The target was the addiction module toxin of the HicA family.

Target sequence: MTKLPVVSGKDVIKALNRAGFYIHHQKGSHVTLRKKEDVKVRVVVPLHRVIKRGTLRSIIKDAGLSVEEFIELLRG

Starting minibinder sequence: QPMTDDELLIAAIRALGRIAARFVALLQSGAYTKAELRELLREFRRVRDGFSQGSPDDRRIFRNVVNRWIADLDRLLAQ

This is the structural model for those sequences.
């Protein structure tokens, strides 16, 4: 069982960019990203130094990724 | 006041996102020219090359992400 990593909002955005997401909108400390191949797929990422585990799990799920895929994207 | 490394990276990612949004919108319109694609290519290169003040790791990662977008444009321009 793969545990969720401890990551920042910056780390999440970098990983999602590698997965073909781009920043669509920023409002305050939250960034909305959309998937290039399907712009209906929307993910909101808070720009926190540490993303809470529940929030990270939701982001990974909404991005259509497994935890393993997300971890690979963090590594680059 | 000088920007932190995190602020520099966030600004670069936002600039990339604006260009990427224009590219996606142009593709979805179905009515674009090679001149418009070349302008986007210049914009991606400008953002990539202009991110010079971040940490070495951040610059390398950002450059690789932008190069992915450039590769997509290059494929379209080659058609």
């Amino acid at each position: 069982m793969t545990k969720l990593p401890v990551v920042s909002g910056k780390d999440v955005i970098k990983a999602l960019n590698r997965a073909g997401f781009y920043i669509h909108h920023q409002k305050g400390s939250h960034v909305t990203l959309r998937k290039k191949e399907d712009v209906k797929v929307r993910v909101v990422v808070p720009l926190h130094r540490v993303i809470k585990r529940g929030t990270l799990r939701s982001i990974i799920k909404d991005a259509g990724l497994s935890v393993e895929e997300f971890i690979e994207l963090l590594r680059g | 006041q000088p920007m932190t490394d995190d602020e520099l990276l966030i600004a670069a990612i936002r600039a990339l996102g604006r260009i990427a949004a224009r590219f996606v919108a142009l593709l979805q319109s179905g009515a674009y020219t090679k001149a418009e694609l070349r302008e986007l290519l210049r914009e991606f290169r400008r953002v990539r090359d202009g991110f010079s003040q971040g940490s070495p790791d951040d610059r390398r990662i950002f450059r690789n992400v932008v190069n992915r977008w450039i590769a997509d444009l290059d494929r379209l321009l080659a058609q």

All structures and binding effects described here were inferred by computation rather than observed.

## Variant 1: R14→M, A21→Y

Together, R14→M and A21→Y in the binder's first helix gave a predicted loss against the starting design. R14 had hydrogen-bonded to target Q26, which methionine could hardly replicate, and A21 had rested against target Y22, where a ring may have lacked room. The variant could not be placed reliably, so both explanations remained inferences.

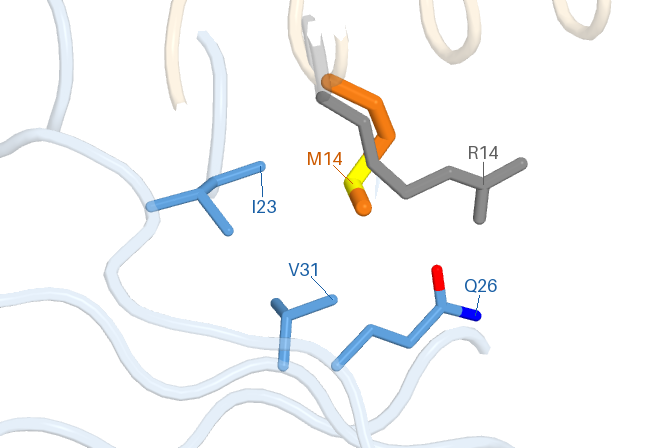
R14→M is shown with the old side chain in gray, the new in orange, and target I23, Q26 and V31 in blue. Here and below, any dashes link polar atoms that lie close in one sampled model; some don't hold up in repeat predictions, and the text doesn't count them.

## Variant 2: L16→Q, A20→M, Q28→V

With L16→Q, A20→M and Q28→V in helix 1, computed binding went down sharply. A20 had lain against target Y22 and Q28 against target V39, while L16 had no lasting partner. Crowding at position 20 or lost reach at 28 was plausible, but no dependable complex emerged.

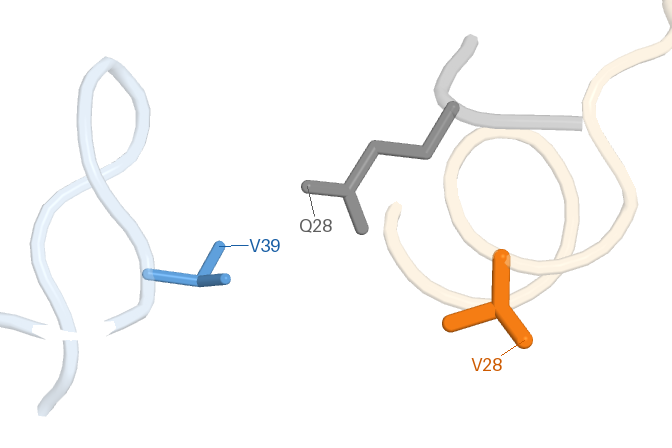
Q28→V appears beside target V39, with the variant laid onto the earlier design's pose.

## Variant 3: V24→I

The helix 1 edit V24→I was predicted to weaken binding greatly. Valine had sat against target Y22, and isoleucine adds only one carbon. Although the new contacts were uncertain, so large a penalty suggested a closely fitted site.

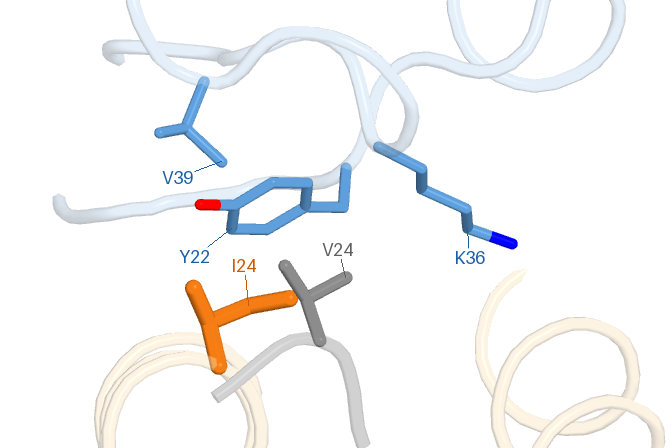
V24→I is shown with target Y22, K36 and V39.

## Variant 4: I13→M

I13→M in helix 1 produced a large predicted gain, and this variant became the current lead. The binder's isoleucine had touched target I13 and I23, whereas methionine met target N17. Nearby, binder L9, I10 and R14 gained contacts with target K14, I13 and I23, respectively, while binder A21 and Q28 lost target Y22 and V39. A flexible, unbranched side chain may have let the early turns of the helix settle closer.

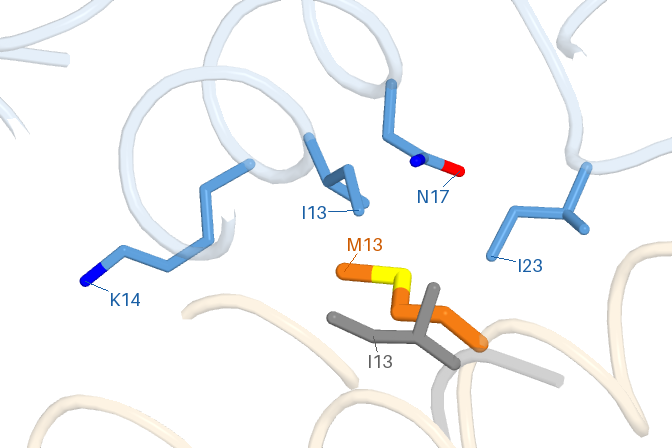
I13→M is shown among target I13, K14, N17 and I23.

## Variant 5: D6→Y, R14→V, G17→S

Combining D6→Y, R14→V and G17→S in helix 1 made a far poorer predicted binder than the current lead. The edits removed the groups that had formed a salt bridge to target K10 and a hydrogen bond to target Q26, and added bulk where glycine had grazed target Y22 and I23. Any of these could have mattered, and the variant's placement was unresolved.

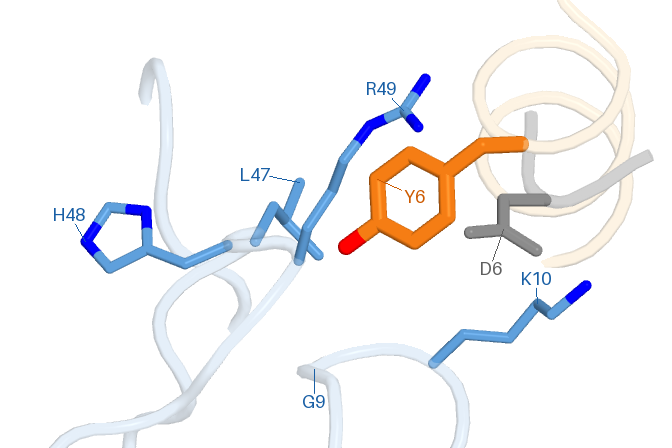
D6→Y appears with target G9, K10, L47, H48 and R49.

## Variant 6: D58→W

Computed binding fell steeply with D58→W in helix 3. Aspartate had formed salt bridges with target K10 and K14, but tryptophan found no stable contact. Binder R60 also came near the like-charged target R18. Poorer electrostatics probably outweighed the renewed contact between binder Q28 and target V39.

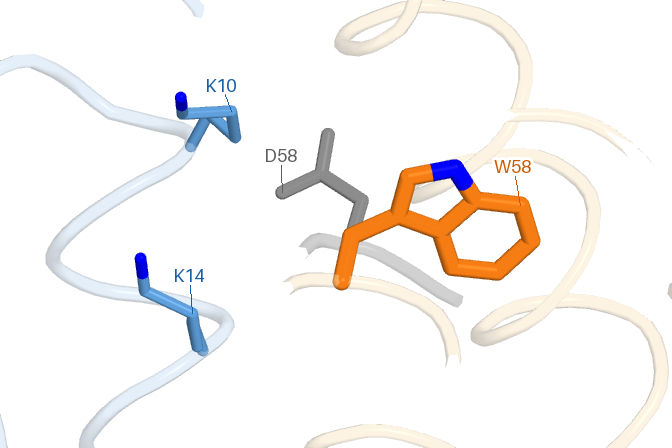
D58→W is shown beside target K10 and K14.

## Variant 7: L16→Q, I61→F

The variant carrying L16→Q in helix 1 and I61→F in helix 3 was predicted to bind more tightly and became the current lead. Phenylalanine kept isoleucine's contacts with target K14 and R18 and added target N17, while binder M13 gained target I13. Position 16 only brushed target N17 before and after. A ring suits the long hydrocarbon stems of lysine and arginine, though neither edit was tested alone.

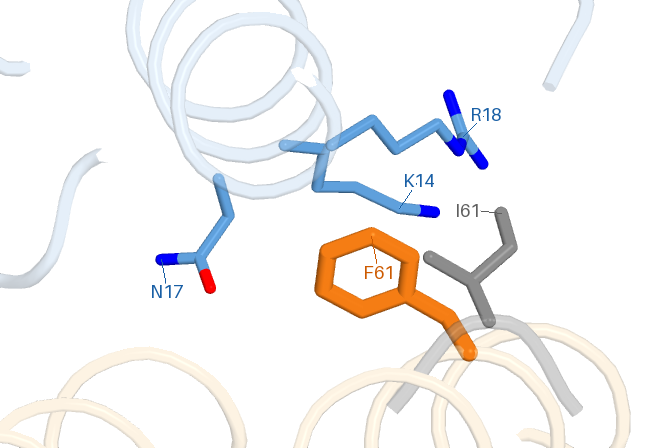
I61→F appears with target K14, N17 and R18.

## Variant 8: L9→Q

A large predicted loss followed L9→Q in helix 1. Leucine had lain against target K10 and K14; glutamine touched and hydrogen-bonded to the first but left the second. Binder M13 also lost target I13. The new hydrogen bond apparently did not repay the lost nonpolar packing.

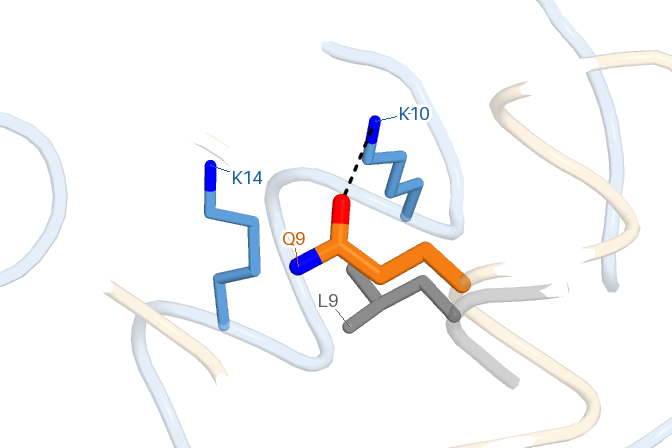
L9→Q is shown with target K10 and K14.

## Variant 9: V24→F, D58→Y

V24→F in helix 1 and D58→Y in helix 3 were together predicted to weaken binding severely. The first enlarged the side chain facing target Y22, and the second removed the charge paired with target K10 and K14. No trustworthy arrangement was obtained, but both edits resembled earlier unfavorable ones at these positions.

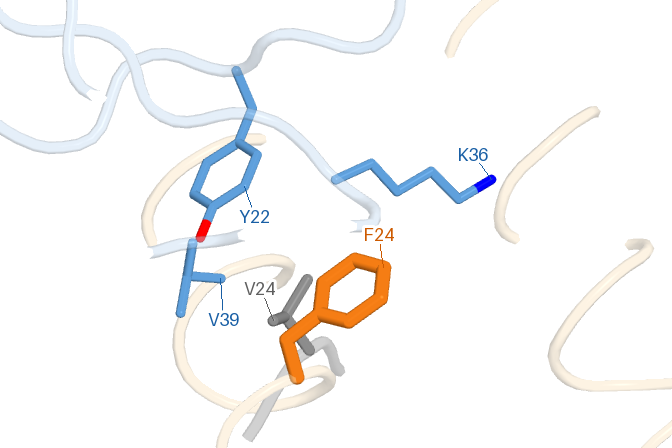
V24→F appears near target Y22, K36 and V39.

## Variant 10: F61→Y

F61→Y in helix 3 left computed binding about the same and was not kept. Tyrosine stayed against target K14 and R18 and hydrogen-bonded to that lysine's backbone, but no longer met target N17. Binder I10 and M13 also lost target L47 and I23, respectively. The added bond and reduced packing may have cancelled out.

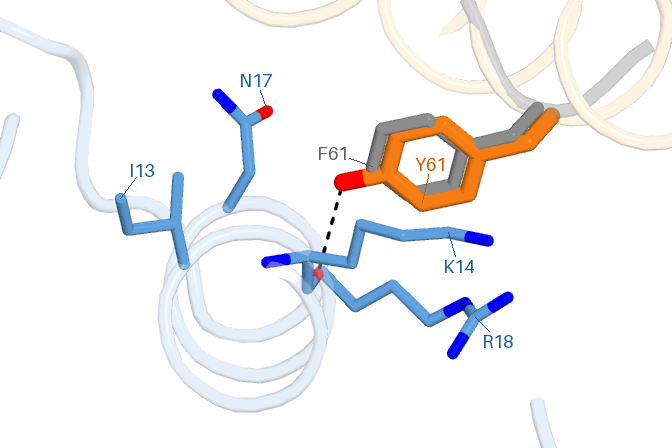
F61→Y is shown with target I13, K14, N17 and R18.

## Variant 11: D58→W

D58→W, now made in the current lead containing Q16 and F61, again gave a large predicted loss. The salt bridges to target K10 and K14 vanished without replacement, and binder I10 and M13 both lost target I13. The same result in two backgrounds supported a need for the acidic side chain.

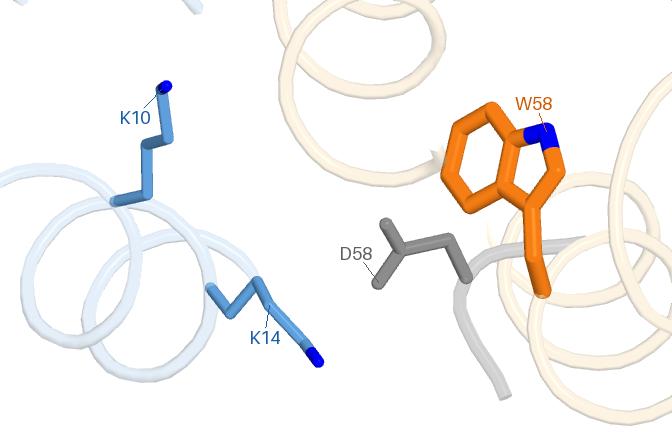
D58→W appears next to target K10 and K14.

## Variant 12: D72→E

Predicted binding was essentially unchanged by D72→E in helix 3, and the current lead kept aspartate. Both acids formed a salt bridge with target K36, whose flexible side chain presumably accommodated the extra length.

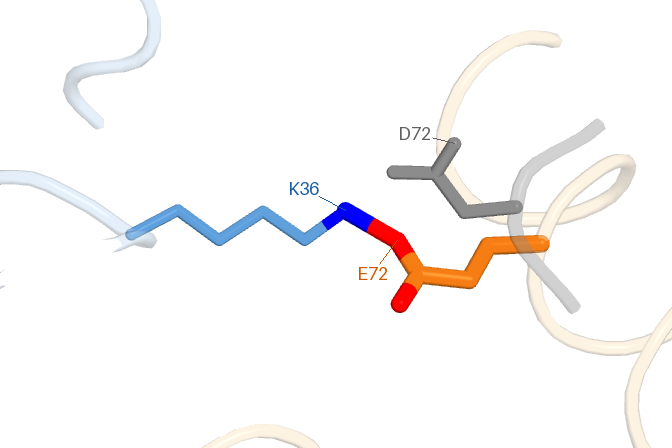
D72→E is shown beside target K36.

## Variant 13: G17→M, F61→W

With G17→M in helix 1 and F61→W in helix 3, the variant was predicted to bind far more weakly. Glycine had skimmed target Y22 and I23, and phenylalanine had fitted against target K14, N17 and R18. Either larger side chain might have held the surfaces apart, but the modelled complex was too uncertain to tell.

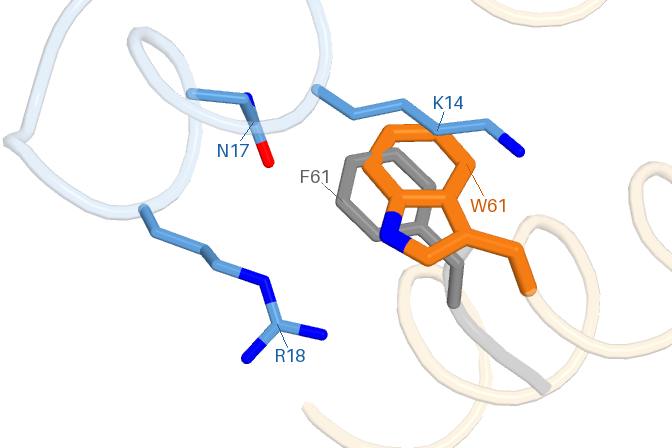
F61→W appears with target K14, N17 and R18.

## Variant 14: L9→R, L27→I

The helix 1 pair L9→R and L27→I yielded a much poorer predicted binder. Arginine gave up leucine's contacts with target K10 and K14 and only grazed target Q26 and L47; position 27 had no regular partner in either form. The binder shifted, gaining hydrogen bonds from Q16 and Q28 to the target backbone but losing the salt bridge from D6 to target K10. Repulsion between arginine and the target lysines was a plausible cause.

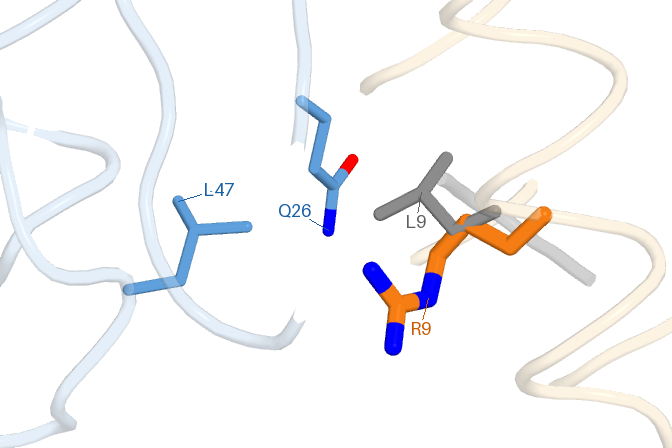
L9→R is shown with target Q26 and L47, with the old binder laid onto the new pose.

## Variant 15: L41→R, N64→S

L41→R in helix 2 and N64→S in helix 3 made no appreciable difference to computed binding and were not carried forward. Neither position engaged the target consistently before or after, which probably explained the tolerance.

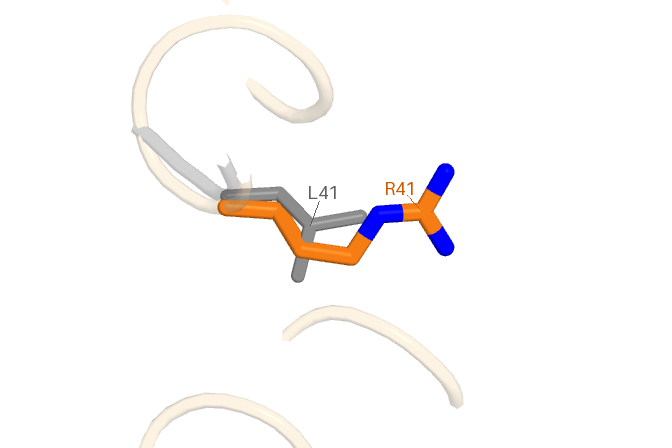
L41→R is shown with no target residue near enough to draw.

## Variant 16: D6→E

Computed binding held roughly level with D6→E in helix 1, so the current lead stood. Glutamate still lay against target K10 but lacked aspartate's salt bridge, suggesting that this particular ion pair contributed little.

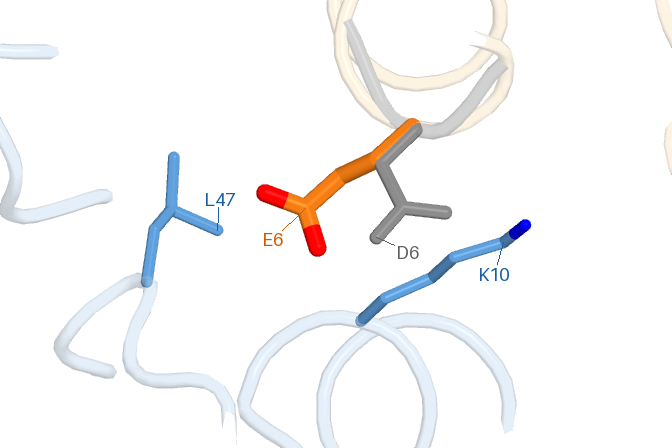
D6→E appears near target K10 and L47.

## Variant 17: L26→A, A31→R, V65→S

L26→A in helix 1, A31→R in a loop and V65→S in helix 3 were jointly predicted to strengthen binding, and all were kept. Valine had simply rested against target N17, whereas serine hydrogen-bonded to it, as binder Q16 now did too. Positions 26 and 31 had no persistent target contact before or after. Better polar pairing around the asparagine was a likely explanation, although no variant isolated the serine.

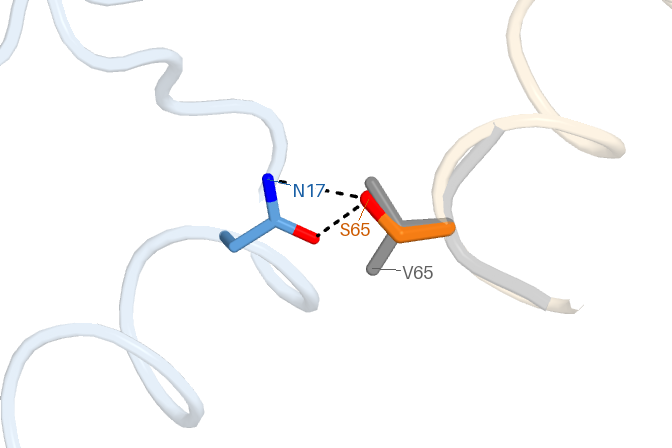
V65→S is shown beside target N17.

## The resulting design

Variant 17 was the best overall and was predicted to bind far more tightly than the start. It carried I13→M, L16→Q, L26→A, A31→R, I61→F and V65→S.

Final sequence: QPMTDDELLIAAMRAQGRIAARFVAALQSGRYTKAELRELLREFRRVRDGFSQGSPDDRRFFRNSVNRWIADLDRLLAQ

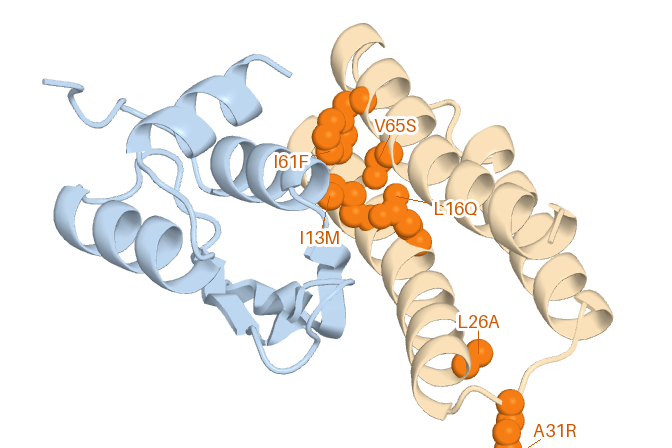
The whole final complex is shown with the target in pale blue, the binder in pale orange, and side chains that differ from the start as orange spheres.

The predictions favored a binder that met the target's basic helix with both charge and nonpolar surface: an acid at binder position 58 for target K10 and K14, leucine at 9 along those same lysines, and phenylalanine or tyrosine at 61 against target K14 and R18. They preferred methionine to isoleucine at binder position 13, among target I13, N17 and I23. In the best model, binder Q16, S65 and R68 supplied hydrogen bonds to target N17.

Elsewhere, that model kept binder R14 bonded to target Q26, compact A20 and V24 together with W69 against target Y22, and an acid at 72, where either length served, paired with target K36. The predictions disfavored enlarging binder V24, replacing D58 with an aromatic residue, and putting a polar side chain at 9. Less certainly, because those edits came in combinations, they also argued against a positive charge at 9, the removal of R14, and added bulk at 17, 20 or 21.